# Mutational analysis of a minibinder against Darcynin

The target is Darcynin from an unclassified Rhizobacter.

Target sequence: MSRVHTFFMLLQATSHWRSLDAEQRAAFRERVLVLVFQNFPSLRLRQFETCASRWDTQCAEVAVWETPDLDEYHAAVEALHACEYFGRPYFEVINVIPTRGECWREDDFAVSQSCAL

Starting minibinder sequence: SSNYITLKTLGEILKDLAEKVAPNLPEAVKKIKKEVDEEVEEAAEEVEDEEEEKKAVRQLMIYFIYEILALMREAEEEEEEEEEEEEEEEEEA

Structure prediction before any mutation:
Amino acid sequence: MSRVHTFFMLLQATSHWRSLDAEQRAAFRERVLVLVFQNFPSLRLRQFETCASRWDTQCAEVAVWETPDLDEYHAAVEALHACEYFGRPYFEVINVIPTRGECWREDDFAVSQSCAL
Amino acid sequence: SSNYITLKTLGEILKDLAEKVAPNLPEAVKKIKKEVDEEVEEAAEEVEDEEEEKKAVRQLMIYFIYEILALMREAEEEEEEEEEEEEEEEEEA
């Protein structure tokens, strides 16, 4: 059975990204989706805009990465550094949370018990 | 803008994300949103400086991101079970 690795990436949208209009943002998102699909066929990337309405200078987005191959994740992140996504940048990484695909609370939350669900 | 977010901002992000990943499970979303509000408020009462807030943000982010992953899988399983049951009934009929 192949294991799928999931990464939750919390991103800060920069003023460069926020200065784009809706058509420019949609076009760039499409280019990123095409880049990922063509170069990393086992990798799934979903990105969610969030509404931090009282924090208009801290527009956060969440990227969820799923892949059976950690090297593919690494290569994809490097590819995004080569374009405006991380290169200009449009987004800066606040935090990255790797998961094991199950309830993972014991080692990182100071509770040493089996995952009870 | 900065690479640092507050507990309040984290709470808003997590609640919005829960709605977006599982729109077909509104009762589960409401439960997670209530838990987020409670944990953020409790953590905010204990935090006295920026270093403590940064640690609390990381700890809550890790915890709730696992809750969001579980919610995403539950939403996907719910949709798959309904589709499989419908296909089986058509084939049996």

All structures and binding outcomes described here are computed, and none has been measured.

## 1. S1→N, N3→Q, E67→R, M72→A

Under these binder mutations, predicted affinity drops sharply, and the starting design remains the parent. In that design, loop residue N3 grazes target I94, and M72 of helix 3 grazes target F8, R46 and V64, while S1 and E67 make no persistent contact. The mutant cannot be placed reliably on the target. Alanine may remove useful hydrophobic surface, although such light contacts hardly explain the size of the loss.

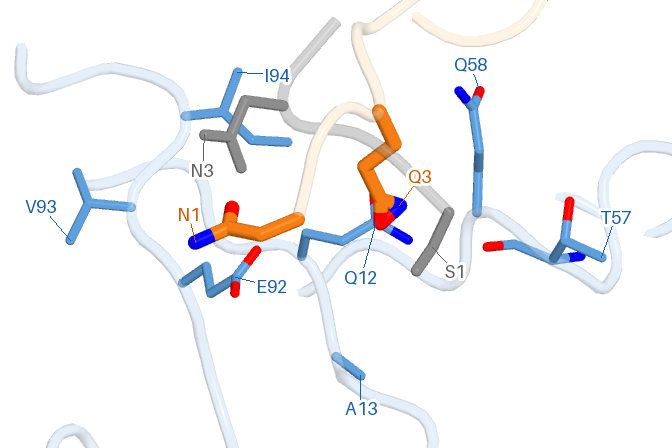
N3→Q and S1→N overlaid on the parent's pose, with old side chains in gray, new ones in orange, and target residues including Q12, E92 and I94 in blue. In every panel, a dashed line is a polar contact in that particular model; the text goes by what most predictions agree on, which may be fewer bonds.

## 2. S2→T, I13→A, Y63→W, Y66→F

Here, modelled binding is greatly diminished, and the mutant is dropped. The parent rests I13 (helix 1) on target T50 and Y66 (helix 3) on target T99, whereas S2 and Y63 have little or no contact. No dependable complex emerges, possibly because alanine leaves a gap over target T50 or because phenylalanine lacks the tyrosine hydroxyl.

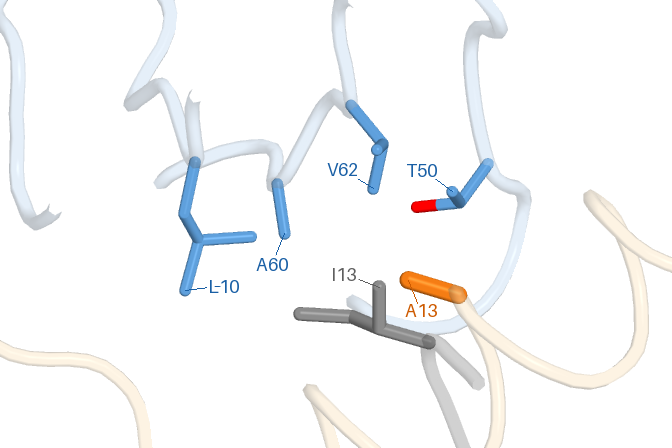
I13→A beside target L10, T50, A60 and V62.

## 3. Y4→I, I5→Y, L69→V

The effect of this set is to reduce predicted binding severely, so the parent stands. In the parent's N-terminal loop, the Y4 backbone hydrogen-bonds to target Q58 and I5 brushes target L10, Q58 and I94. On helix 3, L69 meets target T99. The mutant's placement is uncertain, but valine may be too short at position 69, and it generally suits helices less well than leucine.

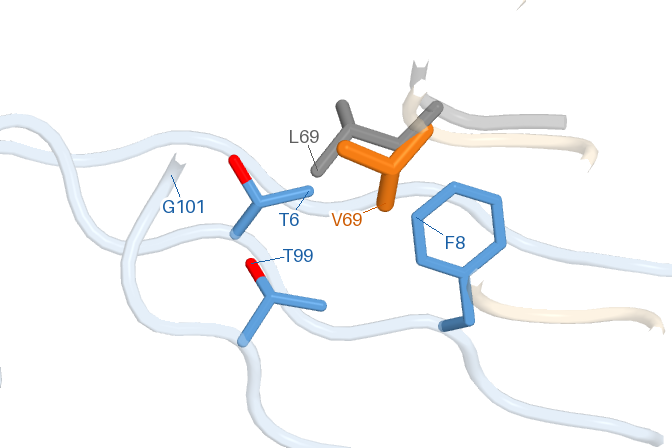
L69→V overlaid on the parent's pose, near target T6, F8 and T99.

## 4. K20→R, Y66→Q, E67→D, L69→M

This mutant's computed affinity appears lower than the parent's, and it is not kept. Parent K20, on helix 1, hydrogen-bonds to the backbone of target E49, Y66 and L69 lie against target T99, and E67 has no lasting partner. The new contacts are unresolved, though exchanging an aromatic ring for flexible, polar glutamine could loosen the packing around target T99.

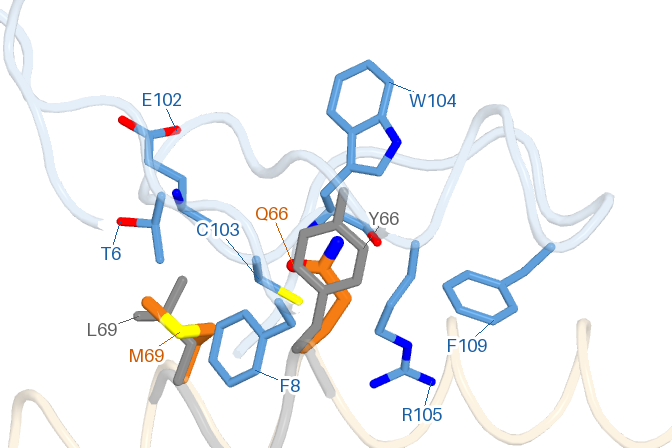
L69→M and Y66→Q overlaid on the parent's pose, near target T6, F8, W104 and F109.

## 5. L17→F, V21→M, Y66→F, E76→D

Prediction places this mutant far below the parent, which is retained. On the parent's helix 1, L17 and V21 cover target F48, with L17 also reaching target V62. Binder Y66 meets target T99, and E76 only skims target R44 and R46. The mutant has no well-defined binding mode, perhaps because larger side chains crowd target F48.

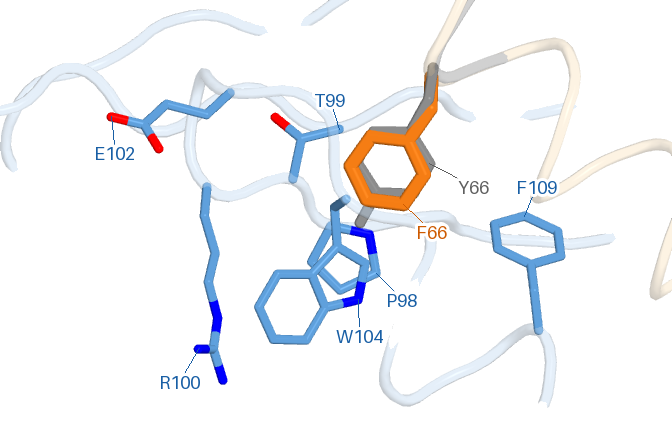
Y66→F overlaid on the parent's pose, near target P98, T99 and R100.

## 6. N3→Q, Y4→S, L17→W

Relative to the parent, these mutations are predicted to strongly disfavor complex formation and are discarded. They alter the binder loop beside target Q58 and I94, along with the leucine seated on target F48 and V62. No credible arrangement is found. Tryptophan may be too bulky to lie between helix 1 and the target strands.

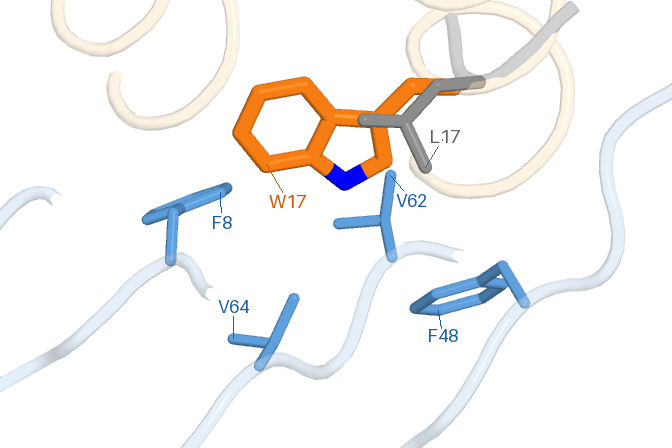
L17→W overlaid on the parent's pose, near target F8, F48, V62 and V64.

## 7. I5→F, L17→P, R58→L, Q59→I

With these mutations, expected affinity falls steeply, leaving the parent unchanged. Of the original residues, only L17 is firmly engaged, against target F48 and V62; I5 and R58 make glancing contacts, and Q59 none that persist. The mutant does not dock convincingly. Proline lacks a backbone amide hydrogen and plausibly distorts helix 1 where it meets the target.

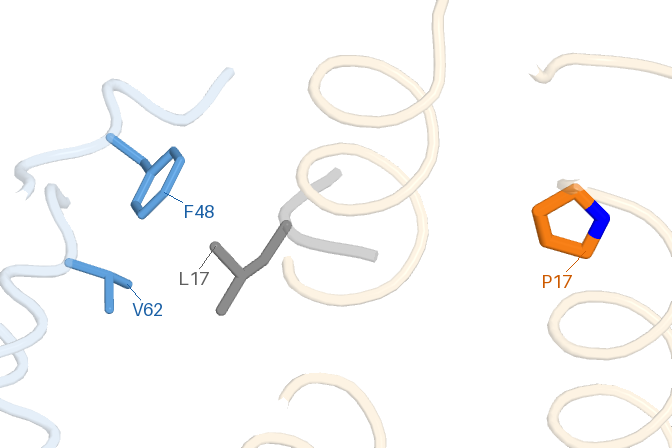
L17→P overlaid on the parent's pose, near target F48 and V62.

## 8. E48→K, R58→Q, E76→D

Here, modelled binding is greatly enhanced, and the mutant becomes the parent. Where binder E76 only skimmed target R44 and R46, D76 forms salt bridges with both, and nearby M72 now settles on target F48. Binder Q58 still only grazes target N95, and loop position 48 remains without stable contact.

The shorter aspartate may hold its carboxylate better against the arginines. However, E76→D also occurs in mutant 5, so it does not guarantee a gain, and the accompanying mutations may contribute indirectly.

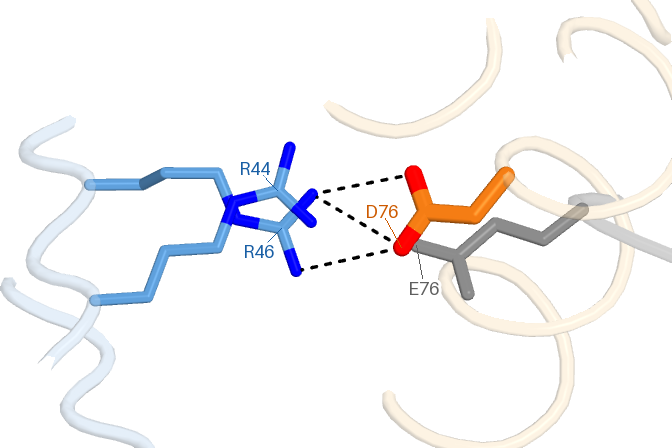
E76→D beside target R44 and R46.

## 9. N3→L, T9→Q, I65→F

What these mutations do is sharply reduce predicted binding, so mutant 8 remains the parent. There, N3 brushes target Q12 and I94, T9 (helix 1) leans on target W55, and I65 (helix 3) sits on target F8 and I97. Leucine removes a polar group from the loop and the other mutations add bulk, but without a trustworthy complex the contacts do not identify the cause.

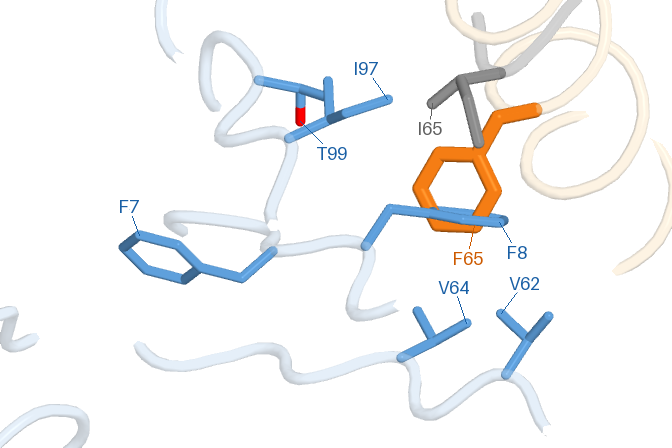
I65→F overlaid on the parent's pose, near target F8, V62 and I97.

## 10. I62→V, M72→E, R73→S

The computed affinity of this helix 3 mutant appears much lower than the parent's, and it is set aside. Parent M72 lies on target F48 and V64, while I62 and R73 touch the target only lightly. The mutant's position is undetermined. Burying a charged glutamate against that hydrophobic patch would probably be costly.

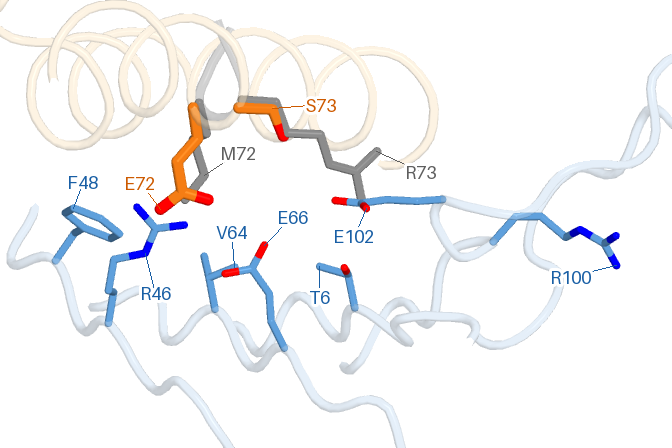
M72→E and R73→S overlaid on the parent's pose, near target T6, R46, F48 and V64.

## 11. D16→E, L17→Y, I62→L, I65→M

Modelling ranks this mutant far below the parent, which is kept. The binder adopts a different pose, in which E16 loses the contacts D16 made with target T50 and C51. Binder residue 17 leaves target F8, F48 and V62 for P98, and residue 65 leaves target F8 and I97 for V96 and P98. Binder L62 meets target M9, F86 and V93, with a backbone hydrogen bond to target Y73. These contacts apparently fail to compensate for those lost.

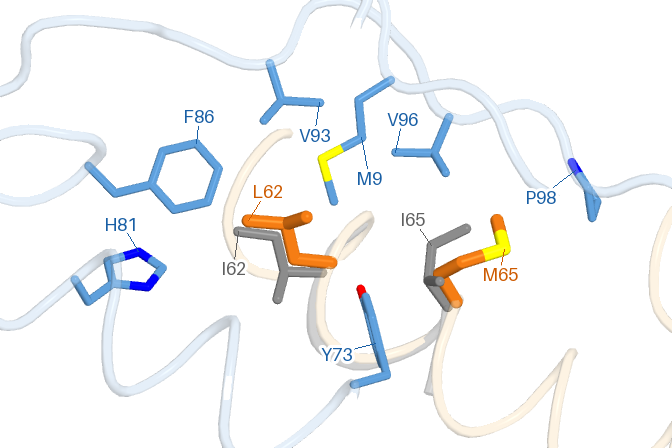
I62→L and I65→M, with the parent laid onto the mutant's pose, near target M9, F86, V96 and P98.

## 12. T9→Y, Q58→F, Y66→T

Compared with the parent, this set is expected to disfavor association heavily and is not carried forward. Parent T9 contacts target W55, Q58 grazes target N95, and Y66 lies on target T99 while hydrogen-bonding to the backbone of target S112. No clear bound geometry results. Threonine probably cannot match tyrosine's reach, and the added rings may fit poorly.

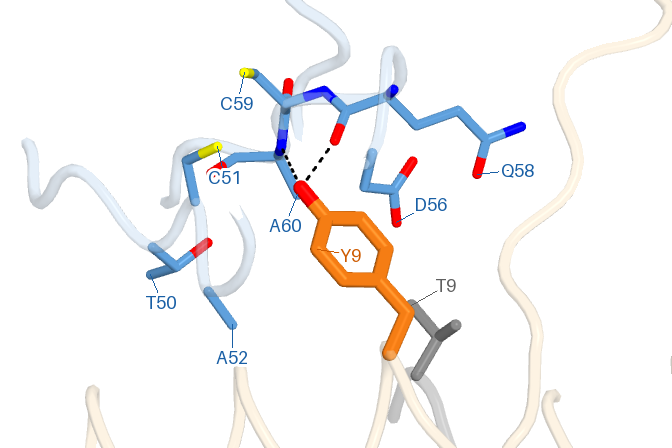
T9→Y beside target T50, A52, Q58 and C59.

## 13. N3→Q, I68→V, M72→W

Under this combination, predicted affinity declines steeply, and the parent stays. Its helix 3 sets I68 against target F8 and M72 against target F48 and V64, while N3 is peripheral. The mutant cannot be positioned with confidence. Shortening one side chain while placing a rigid indole a turn away may spoil the fit of helix to sheet.

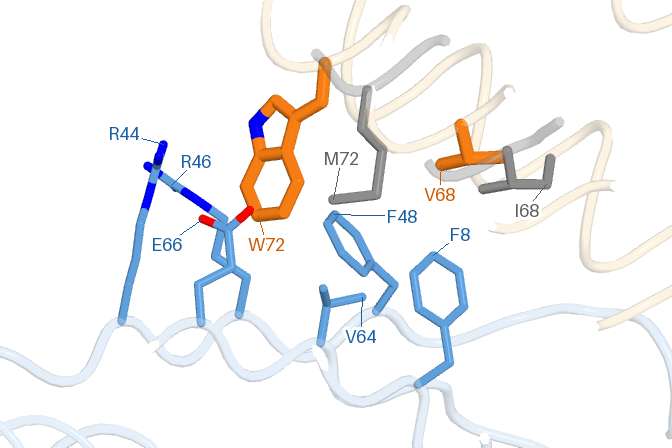
M72→W and I68→V beside target F8, R46, F48 and V64.

## 14. I5→W, V21→W, Q58→V, Y66→Q

In this mutant, computed binding is severely diminished, so the parent is retained. The original I5, V21 and Y66 rest on target W55, F48 and T99, respectively, and Q58 brushes target N95. With no reliable model of the new contacts, crowding by the tryptophans and loss of the tyrosine ring are both possible explanations.

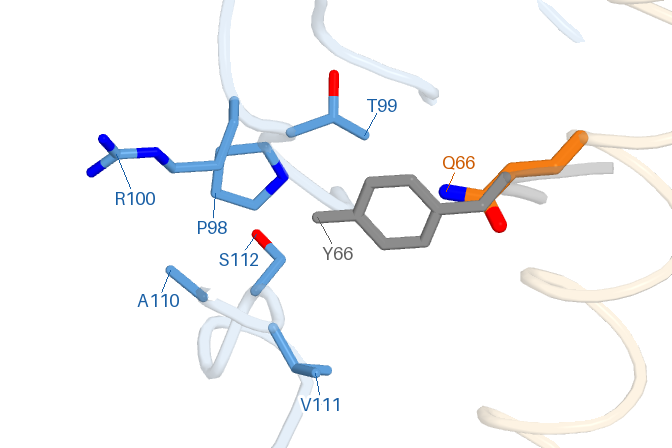
Y66→Q overlaid on the parent's pose, near target T99, R100 and S112.

## 15. M61→T, L69→I, D76→A

These helix 3 mutations act to reduce modelled binding greatly and are dropped. Parent M61 spans target L10, N95 and I97, L69 covers target T6, F8 and T99, and D76 pairs with target R44 and R46. The mutant finds no convincing orientation. Alanine cannot form salt bridges, and the β-branched replacements may pack less well.

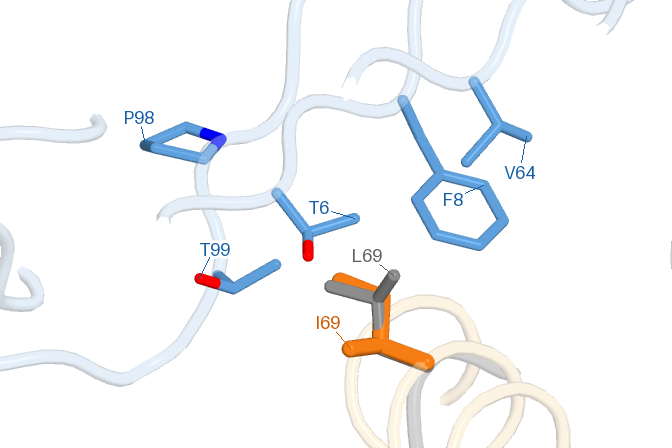
L69→I beside target T6, F8 and T99.

## 16. T9→Q, E12→P, D16→V, I65→F

This mutant's predicted affinity appears higher than the parent's, and it becomes the new parent. On helix 1, Q9 gives up the contact with target W55, while P12 nestles against target A52, which E12 only brushed. Binder V16 keeps the contact with target T50 but loses the hydrogen bond to the target C51 backbone. On helix 3, F65 occupies target F8 and I97, as isoleucine did. Elsewhere, binder I5 gains packing against target L10, and I62 against target I97.

Added nonpolar packing may outweigh the lost contacts. Because T9→Q and I65→F also occur in mutant 9, the different outcome points to E12→P, D16→V or the retention of N3.

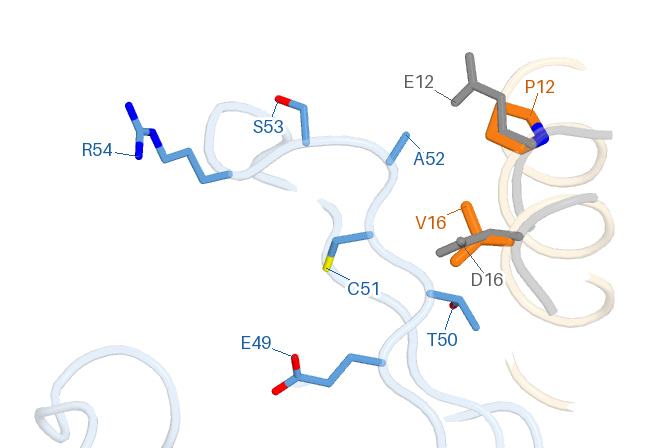
D16→V and E12→P beside target T50, C51 and A52.

## 17. I5→V, I13→Y, Y66→H

Prediction puts this mutant far below mutant 16, which remains the parent. Binder V5 loses isoleucine's hold on target L10 and I94 and merely grazes target C59. Y13 keeps target L10 and T50 but trades A60 for C59 and V62, while H66 preserves tyrosine's contacts with target T99 and R100.

Although binder F65 gains target L10, Q58 loses its hydrogen bond to target N95, M61 its packing on that residue, and I62 its packing on target I97. This suggests that the early part of helix 3 sits less snugly.

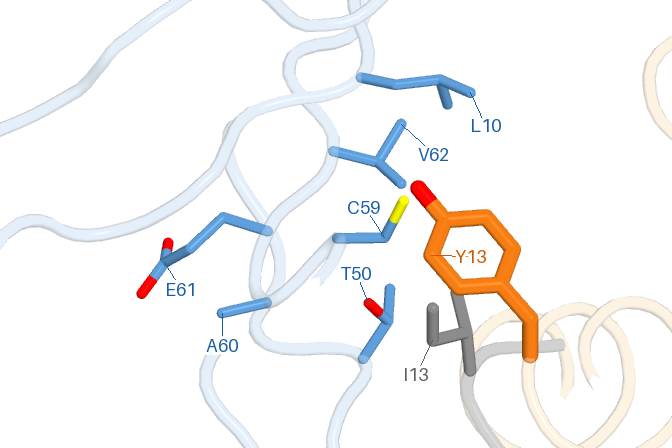
I13→Y beside target L10, T50, C59 and V62.

## 18. I13→F, L69→F, M72→Q, D76→L

Relative to the parent, these mutations seem in the model to strongly disfavor complex formation and are rejected. Parent I13 fits against target L10, T50 and A60, L69 and M72 flank target F8, and D76 bridges target R44 and R46. The mutant's interface is unresolved. The phenylalanines may overfill their sites, glutamine brings polarity to a hydrophobic patch, and leucine cannot pair with arginine.

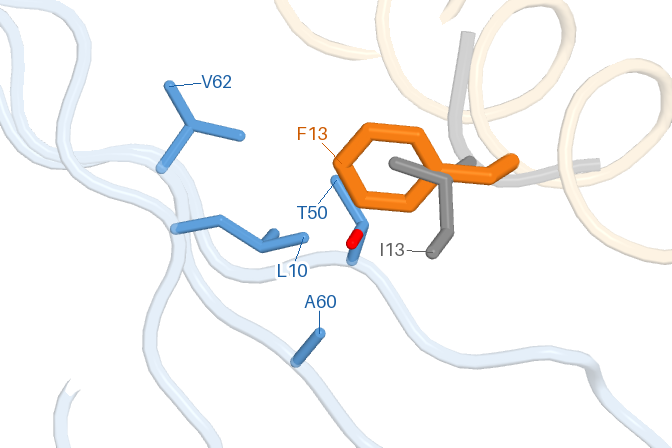
I13→F beside target L10, T50, A60 and V62.

## 19. I13→S, M61→W, D76→W

With this set, expected affinity drops sharply, and the parent is kept. No dependable pose is obtained. Serine probably sacrifices the packing of I13 on target L10, T50 and A60. The tryptophans replace a flexible methionine over target N95 and I97 and remove the charge facing target R44 and R46.

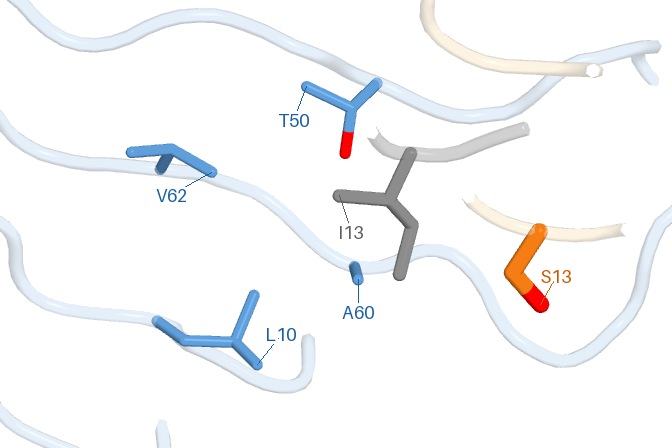
I13→S overlaid on the parent's pose, near target L10, T50, A60 and V62.

## Resulting design and target preferences

Mutant 16 is the best design, with predicted binding far better than that of the start and a confidently modelled interface. It carries E48→K, R58→Q and E76→D from mutant 8, together with T9→Q, E12→P, D16→V and I65→F.

Final sequence: SSNYITLKQLGPILKVLAEKVAPNLPEAVKKIKKEVDEEVEEAAEEVKDEEEEKKAVQQLMIYFFYEILALMREADEEEEEEEEEEEEEEEEA

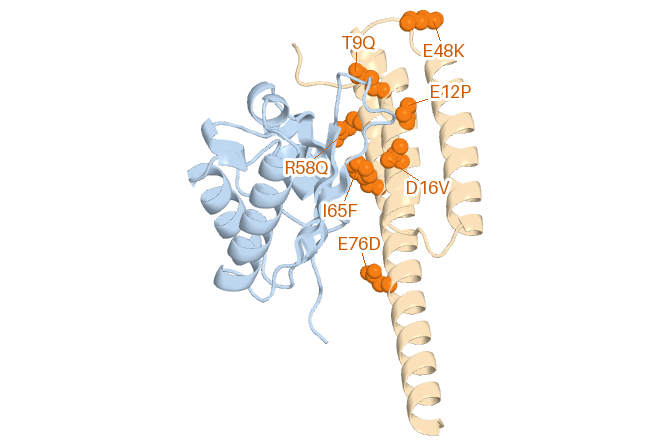
The whole final complex, with the target in pale blue, the binder in pale orange and side chains that differ from the start as orange spheres.

The predictions favor a hydrophobic helical face laid across the target's strands. On binder helix 1, medium-sized aliphatic residues suit best: I13 against target L10, T50 and A60, and L17 and V21 against target F48. Compact, nonpolar P12 and V16 meet the target loop at A52 and T50. On helix 3, hydrophobic M61, I62 and F65 cover target I97, while F65, I68, L69 and M72 surround target F8.

Around this core, the models favor specific polar partners. These are aspartate at binder position 76 for target R44 and R46, tyrosine at 66 for target T99 and the R100 backbone, and hydrogen bonds from binder N3, K20, Q58 and R73 to target E92, the E49 backbone, N95 and T6, respectively.

Because every mutant combines several mutations, the preferences at individual positions remain inferences. With that limit, the predictions argue against aromatic or very small residues at binder position 13, aromatics or proline at 17, replacement of Y66, L69 or M72, and loss of the negative charge at 76.